# Mutating a nanobody against TsaE

The target is TsaE, a tRNA threonylcarbamoyladenosine biosynthesis protein from Porphyromonadaceae, and the binder is a nanobody. All structures and binding outcomes here are computed predictions, so experiments could tell a different story.

Target sequence: MITLTIPSLEHLRPTARTLLDLTEGRRVFAFYAPMGTGKTTFITALCEELGVEDVMNSPTFAIVNEYAIPSREEVAFHMDCYRLETLEDALNVGFSDYLTSGAYCFVEWPEIIEGLLPEDTVRLEMYERADGARVVSCEL

Starting design: EVQLVESGGGLVQPGRSLTLSCAASGFTVSSYPMGWYRQAPGKQRELVAAIVRHWLYYADSVKGRFTISRDNAKNSIYLQMNSLRPEDTALYYCAAQKYHSPDPYWGQGTQVTVSS

Computed backbone of the complex, before any changes:
């Protein structure tokens, strides 16, 4: 069990760096958290630490946004399952291709695609404490 | 240059049907996520329908009444709107999600007014 605390916005990038260091070699990250917890904000910090230079937002109707990581000659996929109702929806969007591509995948609302997640997926839980700090935890 | 041009809007009576068209240029519609949004006066723009590869999405308020489709030969998407209601009155926008960008490309919009 690894637990990381993000007291404020200035701690986002250092915390993201720490998580990446602790998960070296892992590519798929699944985020289990309530709406409004800051999943997208933390995913943005993770991607920025990886070298993404593009402006990032939550995926819209596209479900998956692709971002270049120029310094690594790689890509990161930001995937949001909120609008998907079934596993077949995810297959129709092409999730099997993304999850097996070798690219970084940051998945919000992963519950309906549990059966598609690779065995070595980093499963993160996030919540907001009463003082406003965010807590991120995972088993490695 | 990417362009999206909507057409087919107009004034219709409640219960009637209307077909919106969105002609795309500068990219192939089958290669990108495409959608229809609408914005009523004083309201936020809302996603109405989308087509992403083989996945189709409809907002709850339009399920069973609206159908999105794609015609690759005409490089266009359509929104068939049946059983129109006054609350469907809005400016309807076509959208295309370009990879490596958080913001979609938008058309200029076409007005749909449902009123007696």
């Amino acid at each position: 069990m690894i637990t990381l605390t993000i007291p404020s916005l200035e701690h986002l990038r250092p915390t993201a760096r720490t998580l990446l260091d602790l998960t070296e070699g892992r590519r798929v990250f699944a985020f289990y958290a309530p709406m409004g917890t800051g999943k997208t904000t933390f995913i943005t910090a993770l991607c920025e630490e990886l070298g993404v230079e593009d402006v990032m937002n939550s995926p819209t109707f596209a479900i998956v946004n692709e971002y270049a990581i120029p310094s690594r000659e790689e890509v990161a996929f930001h995937m949001d399952c909120y609008r998907l109702e079934t596993l077949e929806d995810a297959l129709n969007v092409g999730f099997s291709d993304y999850l097996t591509s070798g690219a970084y995948c940051f998945v919000e609302w992963p519950e309906i695609i549990e059966g598609l997640l690779p065995e070595d997926t980093v499963r993160l839980e996030m919540y907001e404490r009463a003082d406003g700090a965010r807590v991120v935890s995972c088993e490695l | 240059e990417v362009q999206l041009v909507e057409s087919g809007g107009g004034l219709v009576q409640p219960g009637r049907s209307l077909t919106l068209s969105c002609a795309a240029s500068g990219f192939t519609v089958s290669s990108y996520p495409m959608g229809w949004y609408r914005q009523a006066p004083g309201k936020q723009r809302e996603l109405v329908a989308a087509i992403v590869r083989h996945w189709l999405y409809y907002a709850d308020s339009v399920k069973g009444r609206f159908t999105i489709s794609r015609d690759n030969a005409k490089n266009s998407i359509y929104l068939q709107m049946n059983s129109l209601r006054p609350e469907d009155t809005a400016l309807y926008y076509c959208a295309a999600q370009k990879y490596h960008s958080p913001d979609p490309y938008w058309g200029q919009g076409t007005q749909v007014t449902v009123s007696s």

Numbering runs sequentially along each chain and follows no antibody scheme. The starting nanobody surrounds the target's loop residue F61 with P33 from CDR1, A50 from CDR2, framework residues Y37 and L47, and A95, Q97 and P104 from CDR3. Nearby, CDR2 lies against the target's helical residues D89, N92 and V93, while binder H100 hydrogen-bonds to E66 on a target strand.

Each step mutates the working design, meaning the best binder so far, and is compared with it.

## Step 1: W55T and Q97L

Binder W55, in CDR2, lies against target I63, R83, L84, D89, N92 and V93, while binder Q97 touches target F61 and A62. The pair is flagged as probably binding far more loosely than the starting design.

No reliable bound arrangement emerges. Threonine likely cannot cover the surface that tryptophan does, although either mutation could be responsible.

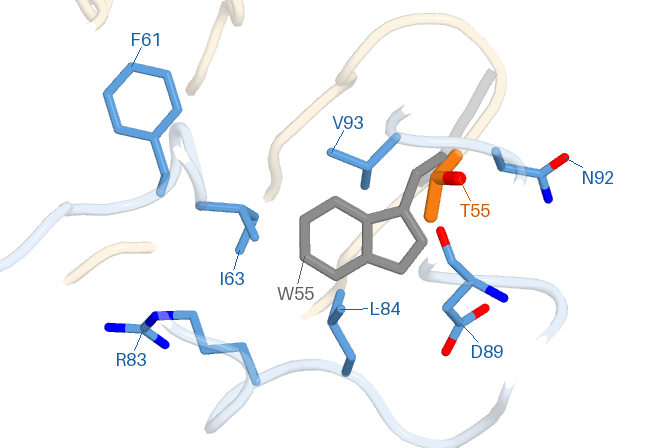
W55T overlaid on the earlier pose near target I63, R83 and V93, with the old side chain gray, the new one orange and target residues blue. Each close-up shows one of several predicted models, with close polar atoms joined by dashes; the text counts only contacts that most of the models share.

## Step 2: V52Y and H54Y

In CDR2, V52 rests on target A62, and H54 meets target N92 through packing and a backbone hydrogen bond. Carrying both tyrosines, the binder is predicted to be severely impaired.

Its placement becomes uncertain. The larger rings may crowd CDR2, but their effects cannot be separated here.

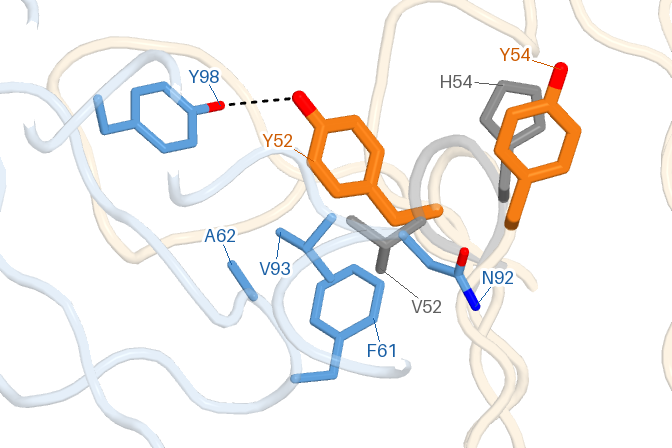
V52Y and H54Y with target F61, A62, N92 and V93.

## Step 3: M34W

M34, in CDR1, only grazes target F61. I'd call M34W a predicted winner, and it enters the working design.

Tryptophan also makes little contact with F61. Elsewhere, binder Q97 gains a hydrogen bond to target N65, while binder A50 and H100 lose their packing against target F61 and A68, respectively. The benefit may be indirect, with the larger side chain adjusting the neighboring loops.

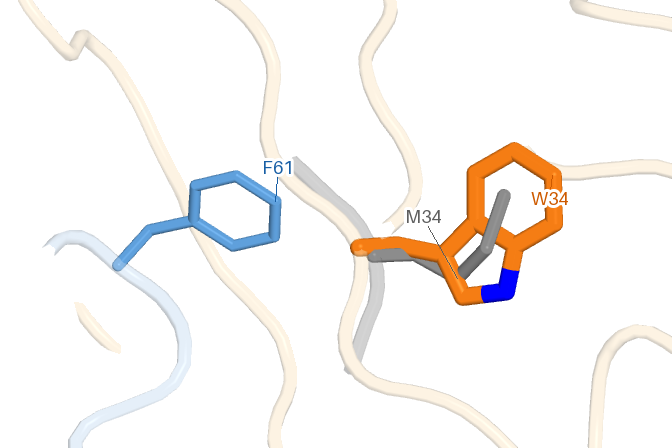
M34W beside target F61.

## Step 4: V52D and Y99I

Binder V52 contacts target A62, while Y99, in CDR3, just brushes target V64, E66 and Y98. The computed verdict is a much poorer binder.

The variant has no dependable pose. Burying aspartate's charge against alanine would plausibly be costly, though Y99I may contribute.

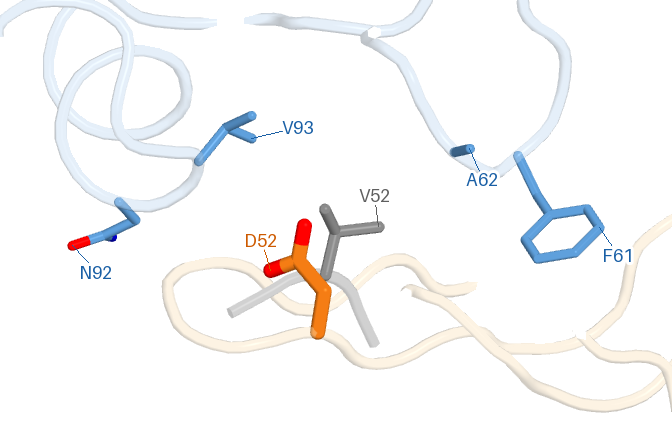
V52D overlaid on the earlier pose near target F61, A62 and V93.

## Step 5: V52Y

Tyrosine now replaces the valine against target A62 with no accompanying mutation. V52Y is expected to weaken binding greatly.

This change alone leaves the binder without a convincing placement, suggesting that the site has too little room for an aromatic ring.

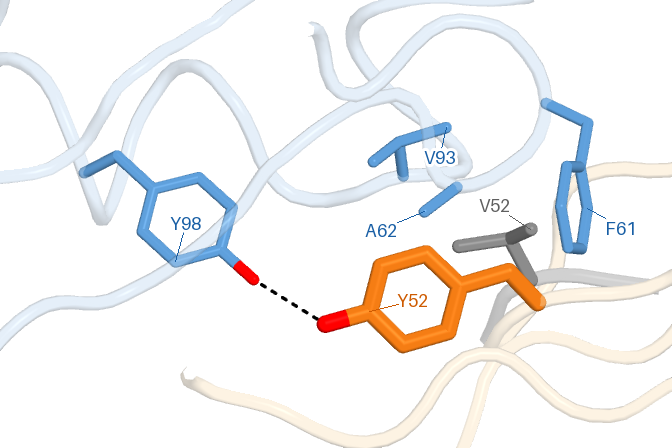
V52Y with target F61, A62, V93 and Y98.

## Step 6: V52L, Y99F and P102L

Binder V52 sits on target A62. In the working design's CDR3, Y99 skims target V64, E66 and Y98, and P102 skims target V55 and N57. This combination is flagged as probably binding far more loosely.

New contacts cannot be assigned reliably. Even leucine may fit the valine site poorly, but the CDR3 mutations cloud that inference.

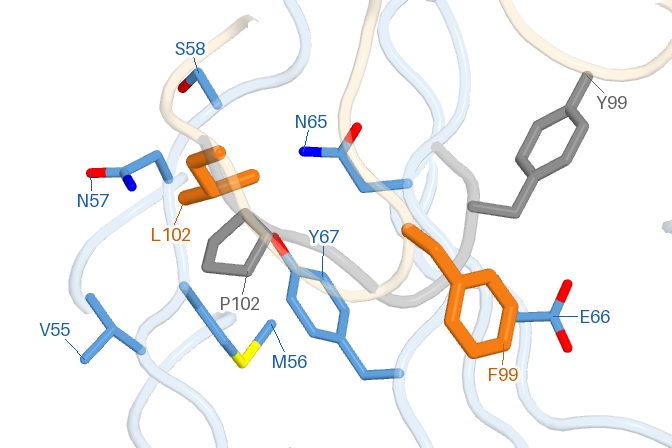
P102L and Y99F overlaid on the earlier pose near target V55, N57, E66 and Y67.

## Step 7: V52F

Phenylalanine replaces the valine touching target A62. With V52F, the binder's predicted affinity falls far below that of the working design.

The pose is again unresolved. Phenylalanine lacks tyrosine's hydroxyl, so ring bulk is the likelier problem in both variants.

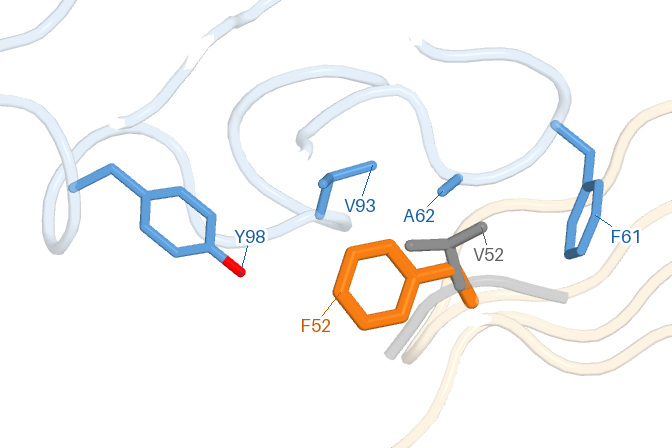
V52F with target F61, A62, V93 and Y98.

## Step 8: P102Y

Binder P102 makes only glancing contact with target V55 and N57. I'd call P102Y about neutral for predicted binding, and the working design keeps proline.

Tyrosine settles against target V55, N57 and Y67. That extra contact may be offset by losing proline's restraint on the loop.

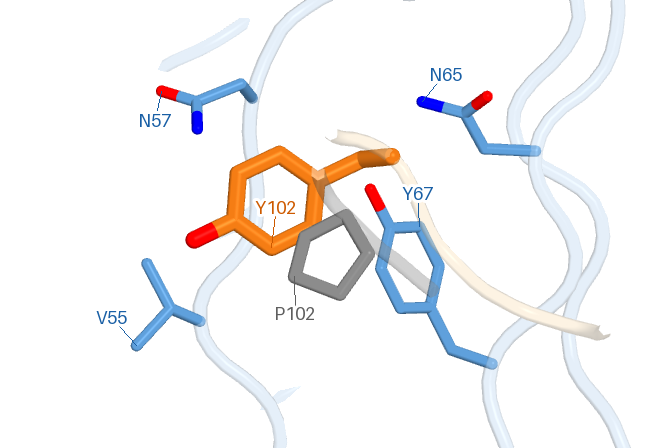
P102Y with target V55, N57, N65 and Y67.

## Step 9: V52L and Y57Q

Binder V52 touches target A62, and Y57, also in CDR2, now scarcely reaches target R83. The modelled verdict is a greatly impaired binder.

No trustworthy pose results. Both variants containing V52L fare badly, which casts suspicion on leucine's shape, but neither tests it alone.

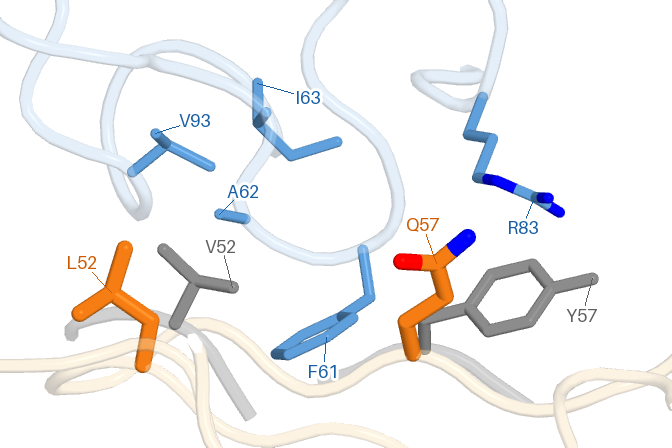
V52L and Y57Q overlaid on the earlier pose near target A62, R83 and V93.

## Step 10: W55R and A96I

Binder W55 covers the target patch around I63, L84 and V93, while A96, in CDR3, hardly touches target F61. Together the mutations are expected to weaken binding sharply.

The bound geometry is uncertain. Arginine may be a poor substitute for a broad ring, especially beside positively charged target R83, and isoleucine could add crowding.

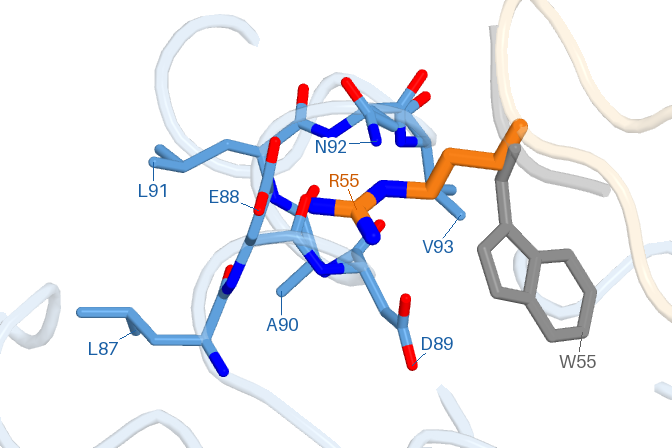
W55R overlaid on the earlier pose near target D89, N92 and V93.

## Step 11: H54I, Y99R and P104Q

Binder H54 shares a backbone hydrogen bond with target N92. Binder Y99 lightly touches target V64, E66 and Y98, and binder P104 leans on target F61. The trio is flagged as probably binding more tightly, and all three are carried forward.

I54 keeps the contacts with N92, and R99 has no persistent partner. Q104 still meets F61 and adds a hydrogen bond to target T60. Binder W55 and Q97 gain hydrogen bonds to target D89 and the target V64 backbone, respectively, and binder P102 reaches target D54. The added polar contacts may explain the gain, but this step credits no single mutation.

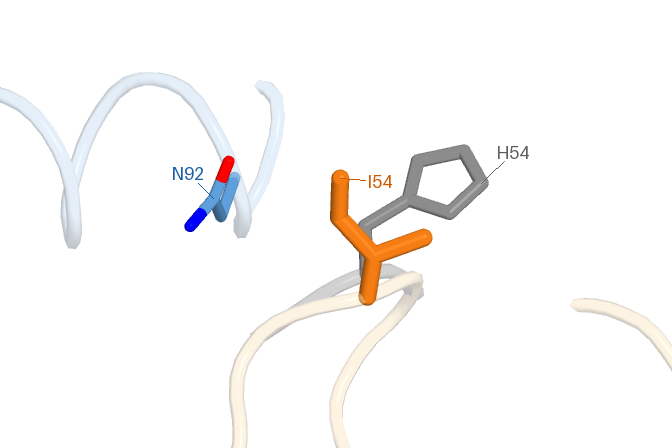
H54I beside target N92.

## Step 12: G35W, V52M and P102N

G35, in CDR1, lies at the fringe of target F61. Binder V52 now contacts target A62 and V93, and binder P102 contacts target D54 and Y67. Carrying these mutations, the nanobody is predicted to bind far less well.

It cannot be placed with confidence. Crowding from tryptophan or methionine is plausible, though the cause is not isolated.

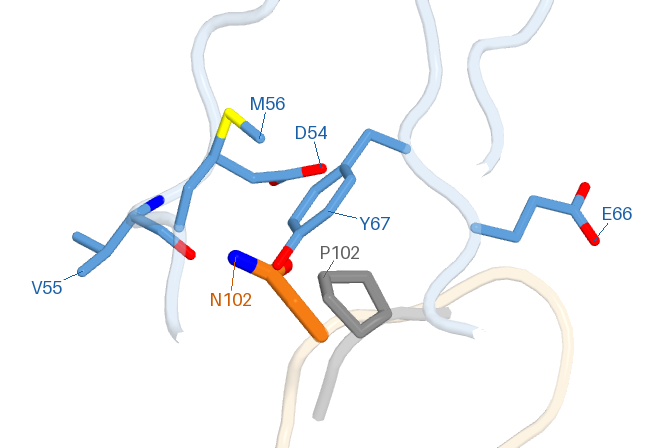
P102N overlaid on the earlier pose near target D54, V55 and Y67.

## Step 13: P33W and A96I

Binder P33 sits against target F61 and A62, while binder A96 only grazes F61. I'd call this pair a heavy loser for predicted binding.

There is no reliable pose to inspect. Both mutations add bulk near F61 and may obstruct the space that receives its ring.

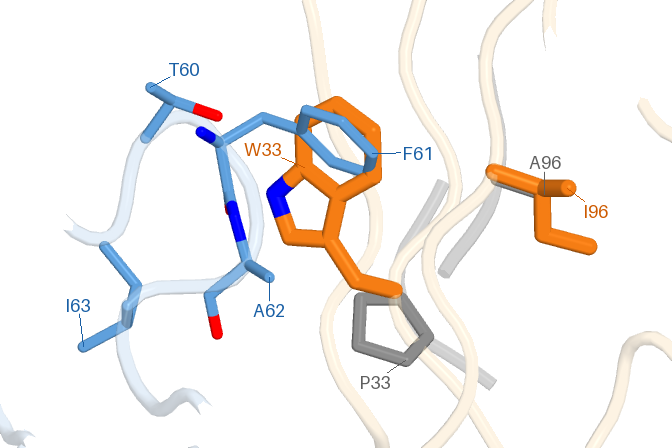
P33W and A96I overlaid on the earlier pose near target T60, F61 and A62.

## Step 14: P33A

The same proline, against target F61 and A62, becomes alanine. The computed verdict is an improved binder, and P33A joins the working design.

Alanine retains both contacts. Neighboring binder Y32 now touches target A62 and hydrogen-bonds to its backbone, and binder Q104 gains a hydrogen bond to the backbone of target P59. A smaller, less constrained residue probably lets CDR1 settle closer.

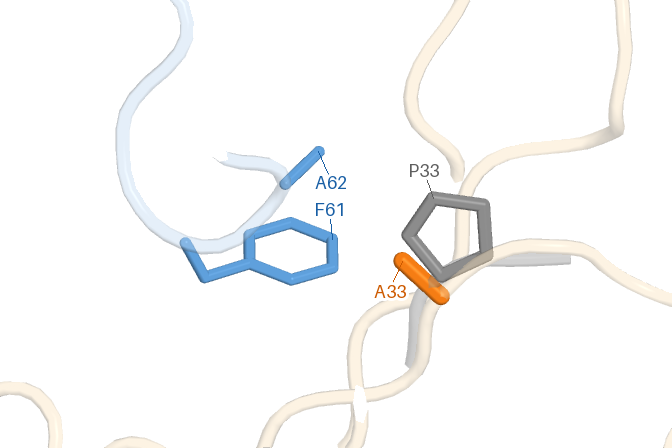
P33A with target F61 and A62.

## Step 15: I54T and W55L

Binder I54 rests against target N92, while binder W55 spans its usual patch and hydrogen-bonds to target D89. The pair is expected to weaken binding substantially.

T54 forms backbone and side-chain hydrogen bonds with N92. L55 still touches target D89, N92 and V93, but loses I63, R83, L84 and the bond to D89. Binder Y32 also leaves target A62, and binder Q97 loses its bond to target V64 while gaining contact with F61. Lost tryptophan coverage likely outweighs threonine's new bonds, though the mutations are not tested separately.

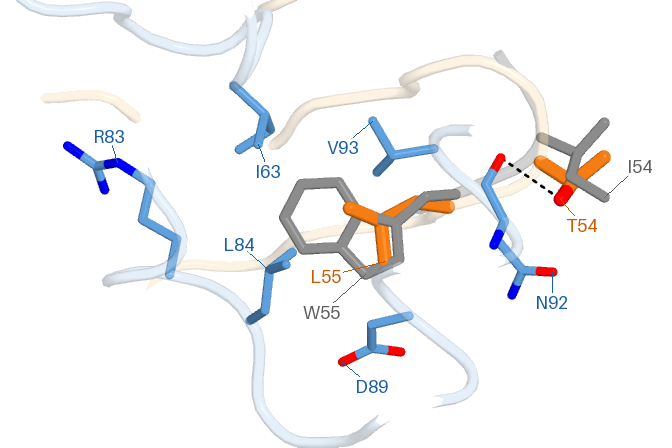
W55L and I54T with target I63, R83, L84, D89, N92 and V93.

## Step 16: I54A and Q97S

Binder I54 contacts target N92. Binder Q97 touches target A62 and hydrogen-bonds to target N65 and the V64 backbone. This pair is flagged as probably binding more tightly, and both mutations are kept.

A54 touches N92 and restores the backbone hydrogen bond, which needs no large side chain. S97 gives up glutamine's bonds and only brushes target F61 and A62, while binder R53 loses contact with target G94. The contacts do not readily explain the improvement.

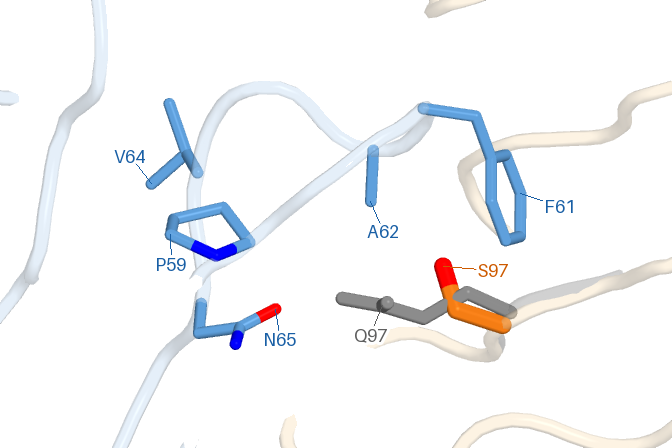
Q97S with target F61, A62, V64 and N65.

## Step 17: R53H, W55H and A95Y

R53, in CDR2, touches target V93 and forms a salt bridge with target D97. Binder W55 covers the patch around target L84 and D89, and binder A95 meets target F61. With all three mutations, predicted binding is severely impaired.

No clear pose remains. A lost charge pair, a smaller ring at position 55 and crowding of F61 could each contribute.

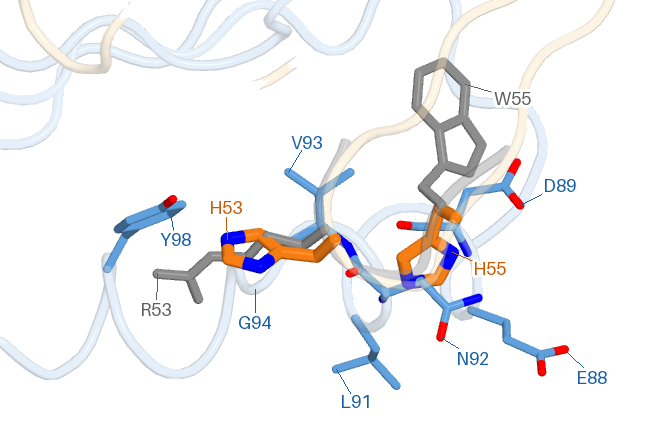
W55H and R53H overlaid on the earlier pose near target D89, N92 and V93.

## Step 18: Q104P

This mutation restores the starting proline, replacing a glutamine that touches target F61 and hydrogen-bonds to target T60 and the P59 backbone. I'd call Q104P a predicted loser by a wide margin, so glutamine stays.

Proline keeps the F61 contact but makes neither bond. Binder P102 leaves target D54, and binder R99 gains a salt bridge with target E66 that evidently fails to compensate. This isolated reversal shows that Q104 matters in the working design, probably through its amide's hydrogen bonds.

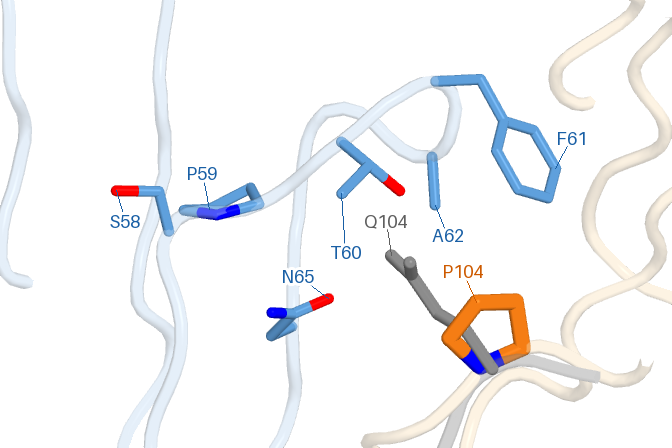
Q104P with target P59, T60 and F61.

## The resulting design

The best design in the series comes from step 16 and differs from the start by P33A, M34W, H54A, Q97S, Y99R and P104Q. It is predicted to bind far better than the starting design, with a confidently modelled interface.

Final sequence: EVQLVESGGGLVQPGRSLTLSCAASGFTVSSYAWGWYRQAPGKQRELVAAIVRAWLYYADSVKGRFTISRDNAKNSIYLQMNSLRPEDTALYYCAASKRHSPDQYWGQGTQVTVSS

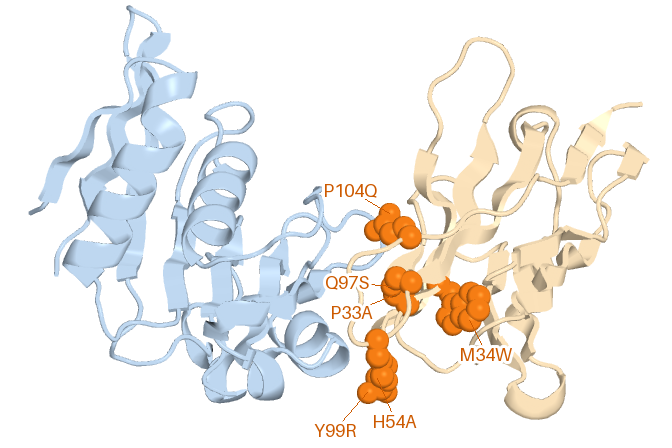
The whole final complex, with the target pale blue, the binder pale orange and side chains that differ from the start as orange spheres.

## What this target wants from a binder

The predictions favor a close fit around target F61 and A62, supplied by binder Y32, A33, Y37, L47 and A95. Single mutations support a small residue at binder position 33, tryptophan at 34 despite its minimal contact, and glutamine at 104, where it can hydrogen-bond to the target loop.

In CDR2, they favor compact valine at 52 and tryptophan at 55, whose ring both covers a broad patch and donates a hydrogen bond to target D89. Every replacement of W55 fares badly, although always alongside other mutations. The best design also keeps binder R53 paired with target D97 and the backbone of binder position 54 bonded to target N92. Binder positions 54, 97, 99 and 102 each accept more than one side chain.

The predictions argue against aromatic rings at binder position 52 and, less directly, against charged or longer side chains there. Combined mutations also suggest avoiding bulk at binder positions 33, 35, 95 and 96, where target F61 appears to need room.